User: The target is a DUF2489 domain-containing protein from Burkholderiaceae. Where is this nanobody modelled to sit on it?

Target: MKIPEGIRNEALWRKRCRKIHARAKDLLEGRLGIVETARAIRLLAIWTRVESEPEFQLFGAIDRETRYLPVGAVRAYWMPEALAREDVFIGAAENLWRDRAIAAAETLVERYEWALKRMVTNG

Starting nanobody: QLQLVESGGGLVQAGGSMRLSCAASRNVFFLEMGWHRQAPGKQRELVAKIRGGNINYADSVKGRFTISRDNTKNTVYLQMNSLKVEDTAVYYCAAYKFSEGQYYWGQGTQVTVSS

Folding the sequences together gives this model.
Amino acid sequence: MKIPEGIRNEALWRKRCRKIHARAKDLLEGRLGIVETARAIRLLAIWTRVESEPEFQLFGAIDRETRYLPVGAVRAYWMPEALAREDVFIGAAENLWRDRAIAAAETLVERYEWALKRMVTNG
Amino acid sequence: QLQLVESGGGLVQAGGSMRLSCAASRNVFFLEMGWHRQAPGKQRELVAKIRGGNINYADSVKGRFTISRDNTKNTVYLQMNSLKVEDTAVYYCAAYKFSEGQYYWGQGTQVTVSS
């Protein structure tokens, strides 16, 4: 994979590519929900200039449709009764997007596996 | 190429227990893994599946069968307890890739439950 045109900090770009892999893996392994994964991957797609690729467009669509749902750390500031109501919508979104999100995450894990490799250095 | 190899099948009396193993040739940790079975004259059916912390069982085996995995050994297990004659089938290990829309199958292992 080649560094996109317009990115000047290669080390940061490589770190962000590793994060794309990590978030996709977190989704597949059940550590992260689909809505929360979509938010993280959309930001990483912007920063790595890959928003137009089909897998990133999918997570972008999920994030746009679910932008205001209380996922992640923000839940600590919500009343339990409000979370119970919003959890219905979170569950519906998770079910609606599940198969497509899993497919996209599988593709991204494979596509970004290179980002885990360490360079061999001459010492 | 992902390859799956089942082992552990055989003959067992009704009420008995048996553990099946599925060794994968590479890391399957992020794929949906499962066990399917095909009894004579019947269609292949899902028995159990696992992805991350998500586990699902067929109604006919709930409470009797347990799917688990050891990611350090690239191995998926099916512990089968309280076996019934109707559990007799060839059991297949499967990996499903959503990105490809297809299964990768093992060769199958025969489980025979005698009354």

Expert: On a mostly helical site, spanning parts of target His21 to Arg31 and Asp99 to Glu110, where hydrophobic and charged side chains mix. The structures, and every verdict on whether an edit strengthens, weakens or maintains binding, are computed rather than measured. Numbering is sequential along each chain, and each trial edits the best design so far, the parent sequence.

User: What does arginine 51 to isoleucine do in the binder's CDR2?

Expert: Arg51 rests against target Ile102. The edit is computed to be strongly unfavorable, with no reliable pose. Although its neighbor is hydrophobic, a short, branched hydrocarbon apparently cannot stand in for arginine.

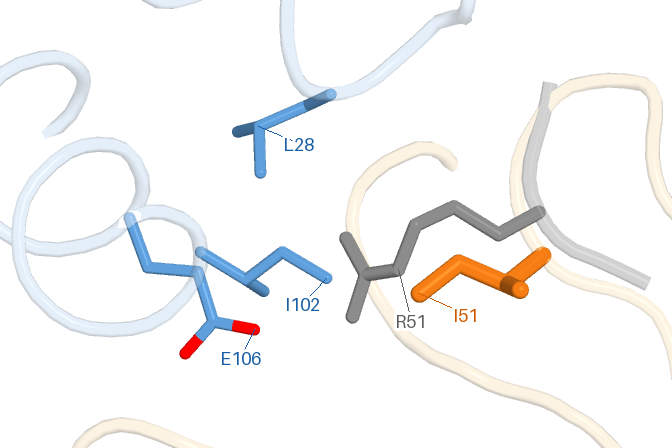
Arginine 51 to isoleucine, with the old side chain gray, the new one orange, and target Leu28, Ile102 and Glu106 blue. Dashes in these pictures mark polar contacts in a single prediction; the text follows the consensus of the predictions, so the two can differ.

User: And arginine 51 to tyrosine?

Expert: This offers target Ile102 a ring in place of arginine's flexible chain. Predicted affinity is far lower, and the binder's placement is uncertain. Bulk alone seems insufficient.

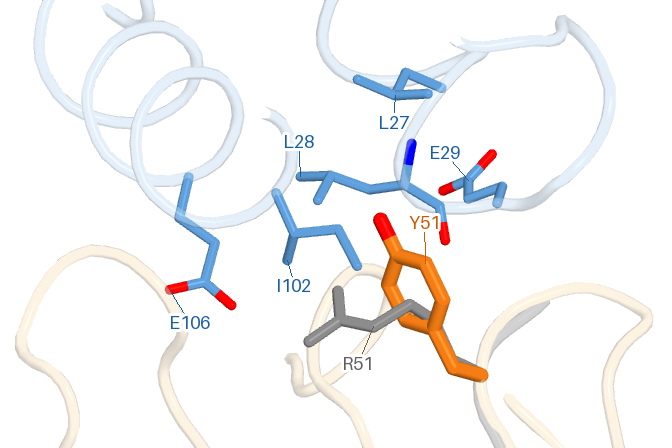
Arginine 51 to tyrosine, overlaid on the parent pose beside target Leu27, Leu28, Glu29, Ile102 and Glu106.

User: What about arginine 51 to asparagine?

Expert: The residue beside target Ile102 stays polar but becomes short and neutral. The variant is a much poorer predicted binder, without a trustworthy pose. Polarity probably cannot replace arginine's reach or charge.

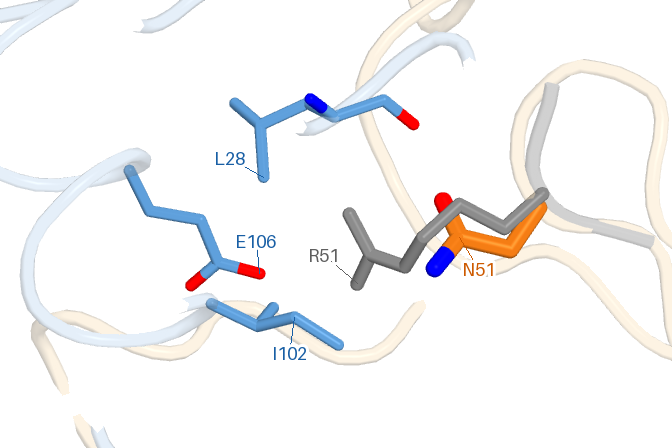
Arginine 51 to asparagine, overlaid on the parent pose beside target Leu28, Ile102 and Glu106.

User: In CDR3, how does serine 99 to glycine fare?

Expert: Ser99 lies against target Ala103 and hydrogen bonds to target Glu106 through both backbone and side chain. Predicted affinity is much lower with glycine. No dependable pose emerges, perhaps because the hydroxyl is gone and the loop is looser.

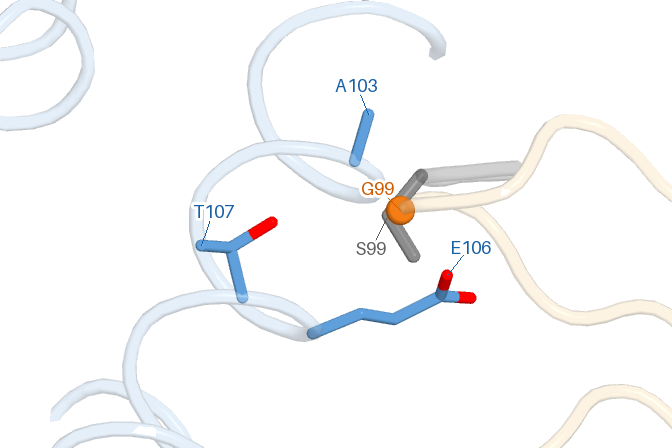
Serine 99 to glycine, overlaid on the parent pose beside target Ala103, Glu106 and Thr107.

User: What happens with glycine 53 to aspartate in CDR2?

Expert: Gly53 only grazes target Glu29. Predicted affinity is essentially unchanged, so the parent sequence stays. Asp53 also just brushes Glu29, while binder Arg51 loses its contact with target Ile102. That contact alone may therefore not explain Arg51's importance.

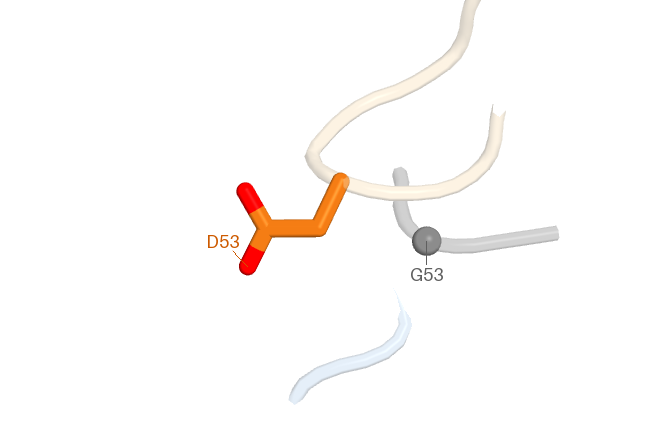
Glycine 53 to aspartate, with no target residue near enough to draw.

User: And lysine 97 to arginine in CDR3?

Expert: Lys97 forms a salt bridge with target Glu110. The swap is computed to be highly unfavorable and leaves the pose unresolved. Since the charge is preserved, arginine's longer, broader shape may be the difficulty.

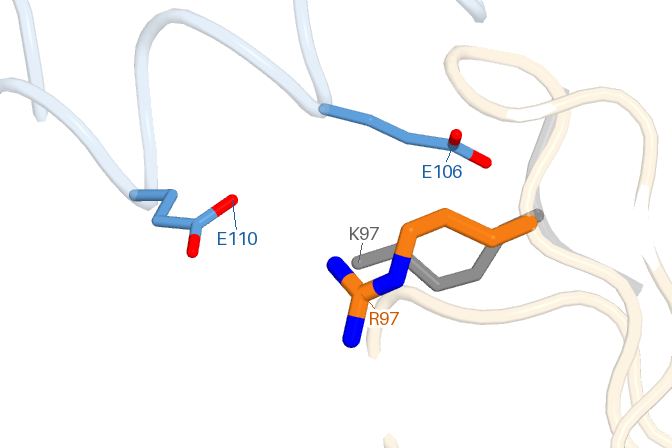
Lysine 97 to arginine, with target Glu106 and Glu110.

User: What about serine 99 to tyrosine?

Expert: Serine's small side chain sits by target Ala103 and bonds to target Glu106. Tyrosine makes a far poorer predicted binder that cannot be placed reliably. The ring probably crowds the helix and carries the hydroxyl too far out.

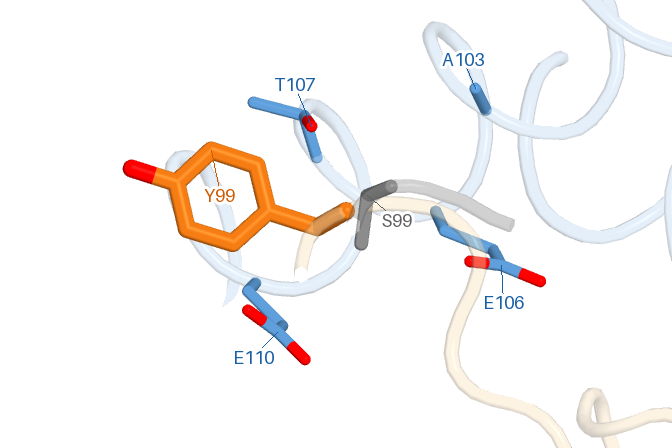
Serine 99 to tyrosine, overlaid on the parent pose beside target Ala103, Glu106, Thr107 and Glu110.

User: How does arginine 51 to aspartate do?

Expert: This reverses the charge beside target Ile102. Predicted affinity is far lower, with no convincing pose. Target Glu106 might repel aspartate, but neutral replacements also fare badly, suggesting that losing arginine is the shared problem.

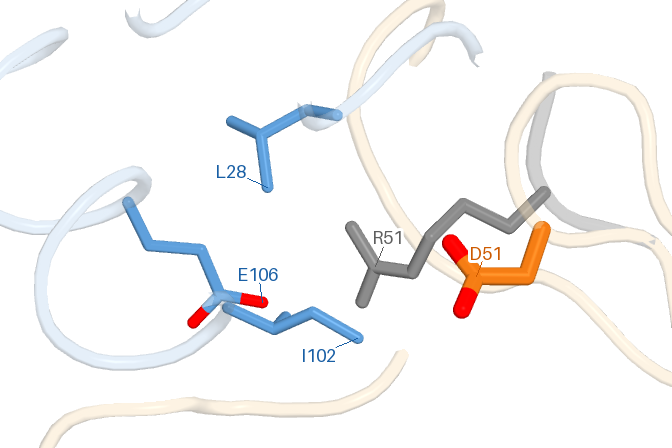
Arginine 51 to aspartate, overlaid on the parent pose beside target Leu28, Ile102 and Glu106.

User: In CDR1, what does phenylalanine 30 to tyrosine do?

Expert: Phe30 nestles against target Leu28 and Val109. The edit is computed to be favorable and joins the parent sequence. Tyr30 keeps those contacts, and also touches and hydrogen bonds to target Glu110. It likely suits this spot because the ring covers a hydrophobic patch while the hydroxyl reaches its acidic edge.

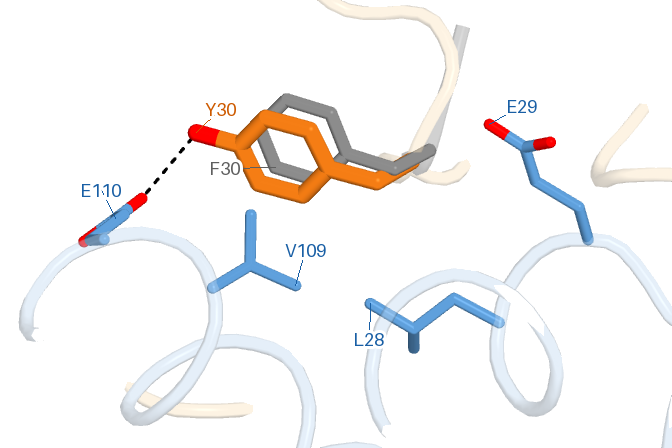
Phenylalanine 30 to tyrosine, with target Leu28, Glu29, Val109 and Glu110.

User: And phenylalanine 98 to tyrosine in CDR3?

Expert: Phe98 lies across target Asp99, Ile102 and Ala103, with its backbone hydrogen bonded to target Glu106. Predicted affinity is higher, and Tyr98 is carried forward. The contacts stay the same, so they do not explain the gain.

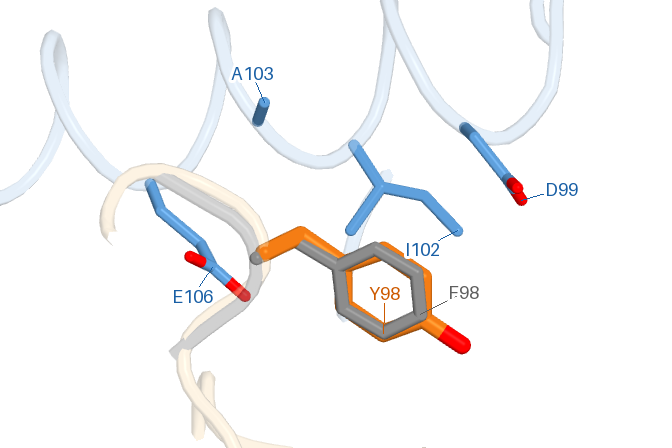
Phenylalanine 98 to tyrosine, with target Asp99, Ile102, Ala103 and Glu106.

User: What comes of phenylalanine 29 to arginine in CDR1?

Expert: Phe29 leans on target Lys25 and Glu29. The edit is computed to be roughly neutral and is not kept. Arg29 still meets Glu29 but brings positive charge near Lys25. Binder Tyr30 gains contact with both while losing its packing and hydrogen bond with target Glu110, and binder Gly53 gains a backbone hydrogen bond with Glu29. These shifts may cancel out.

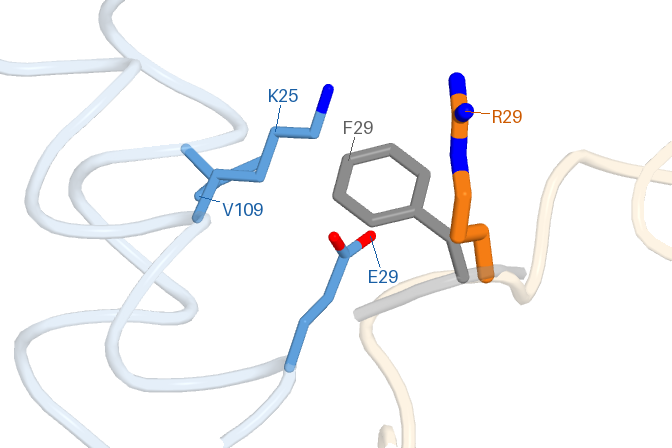
Phenylalanine 29 to arginine, with target Lys25, Glu29 and Val109.

User: What about leucine 31 to histidine in the same loop?

Expert: Leu31 makes only glancing contact with target Glu106. The variant is a much poorer predicted binder. His31 is equally peripheral, but binder Tyr30 loses its packing and hydrogen bond with target Glu110 and picks up target Lys25. Leucine may act indirectly by positioning the loop, though a similar Tyr30 shift is tolerated in the previous trial, so contacts explain this only partly.

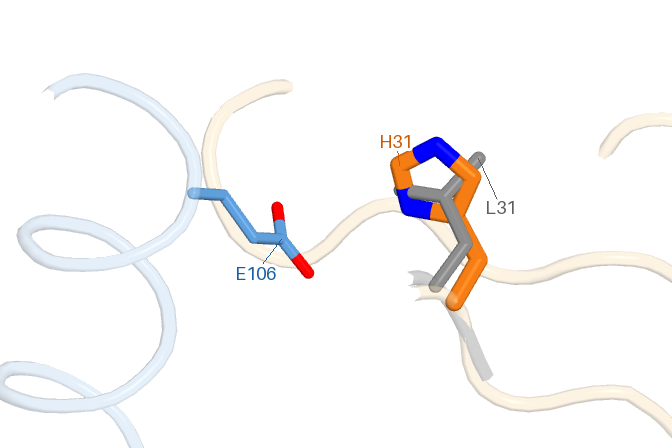
Leucine 31 to histidine, with target Glu106.

User: How does tyrosine 30 to aspartate fare?

Expert: Tyr30 contacts target Leu28, Val109 and Glu110, hydrogen bonding to the glutamate. With aspartate, predicted affinity is much lower and the pose is in doubt. The edit probably uncovers the hydrophobic patch and sets one acid against another.

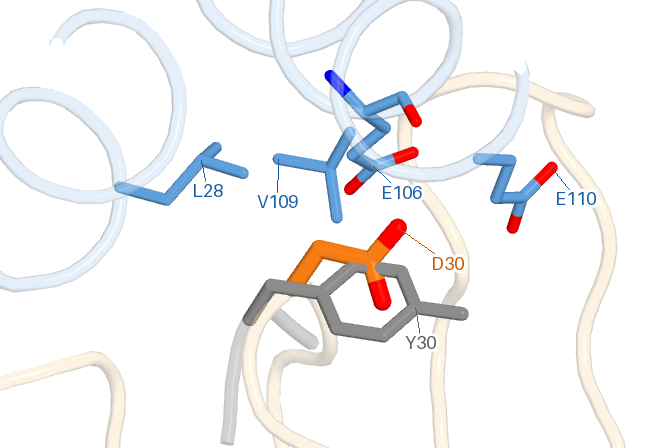
Tyrosine 30 to aspartate, overlaid on the parent pose beside target Leu28, Glu106, Val109 and Glu110.

User: And glycine 53 to arginine?

Expert: Gly53 still only skims target Glu29. Arginine gives a better predicted binder, which becomes the parent sequence. Its backbone hydrogen bonds to that of Glu29, it rests against target Arg31, and binder Tyr98 gains packing against target Glu106. The benefit plausibly comes from a closer fit, since no new salt bridge appears.

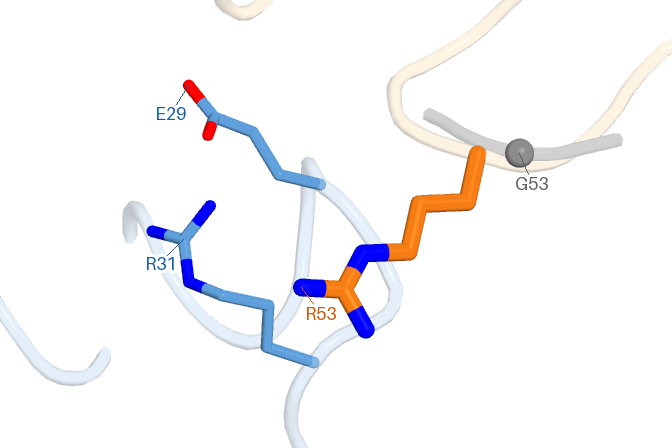
Glycine 53 to arginine, with target Glu29 and Arg31.

User: What does tyrosine 30 to leucine do?

Expert: Tyr30 now touches target Leu28, Glu106, Val109 and Glu110, retaining its hydrogen bond to Glu110. Leucine is computed to be strongly unfavorable, with no credible pose. Hydrophobicity alone seems inadequate without the ring's reach and flat face or the hydroxyl.

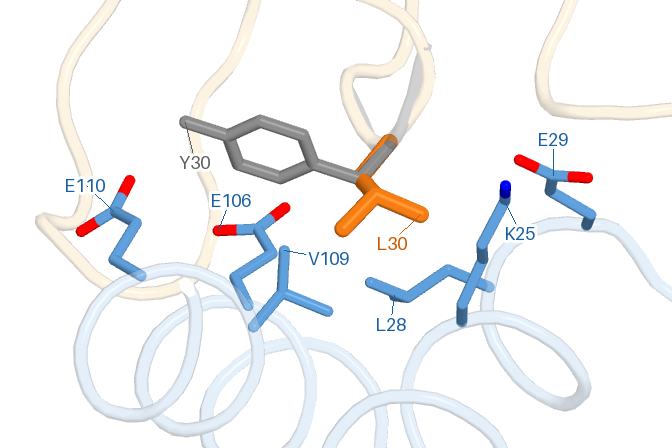
Tyrosine 30 to leucine, overlaid on the parent pose beside target Lys25, Leu28, Glu29, Glu106, Val109 and Glu110.

User: And glycine 52 to methionine in CDR2?

Expert: Gly52 lightly brushes target Leu28 and Glu29. Predicted affinity is far lower, and the complex cannot be modelled with confidence. There may be no room for methionine, or the loop may need glycine's backbone freedom.

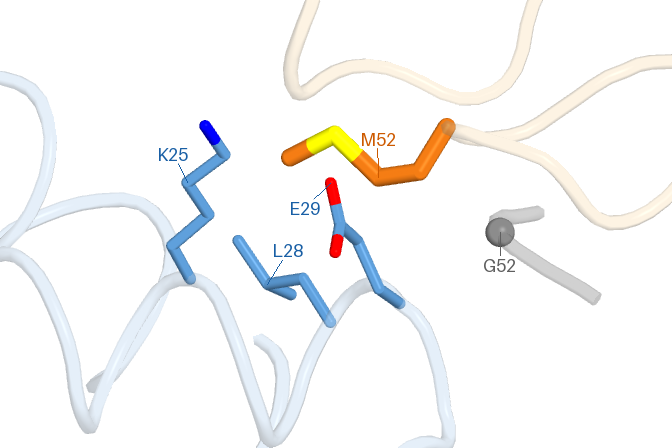
Glycine 52 to methionine, with target Lys25, Leu28 and Glu29.

User: Which design ranks highest overall?

Expert: The one combining phenylalanine 30 to tyrosine, phenylalanine 98 to tyrosine and glycine 53 to arginine. It is a far better predicted binder than the start, and its interface is modelled with moderate confidence.

Final nanobody: QLQLVESGGGLVQAGGSMRLSCAASRNVFYLEMGWHRQAPGKQRELVAKIRGRNINYADSVKGRFTISRDNTKNTVYLQMNSLKVEDTAVYYCAAYKYSEGQYYWGQGTQVTVSS

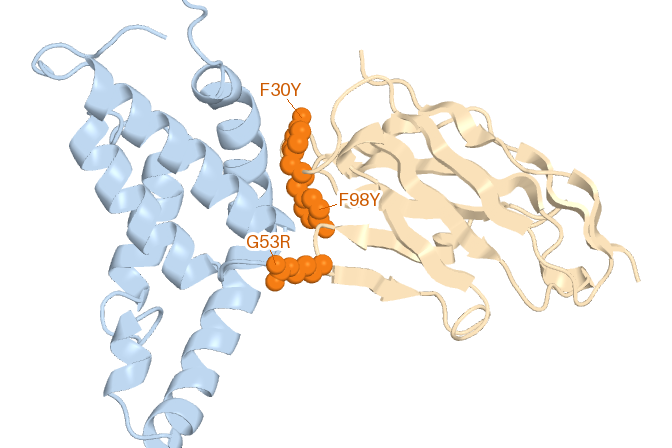
The final complex, with the target pale blue, the binder pale orange and side chains differing from the start as orange spheres.

User: What does this target want from a binder?

Expert: The predictions favor aromatic rings on its hydrophobic patches and polar partners for its glutamates. Tyrosine is preferred at binder position 30, covering target Leu28 and Val109 while bonding to Glu110, and at binder position 98, over target Ile102 and Ala103. Binder Lys97 supplies positive charge for target Glu110, and binder Ser99 a small hydroxyl for target Glu106.

In CDR2, they favor Arg51, which in the final model touches target Ile102 and hydrogen bonds to the backbone of target Leu28, followed by a compact Gly52 and by Arg53 against target Glu29 and Arg31. Binder position 29 accepts phenylalanine or arginine.

On the binder, the predictions argue against replacing Arg51, removing the ring at 30, adding bulk at 52, or putting glycine or tyrosine at 99, histidine at 31 or even arginine at 97.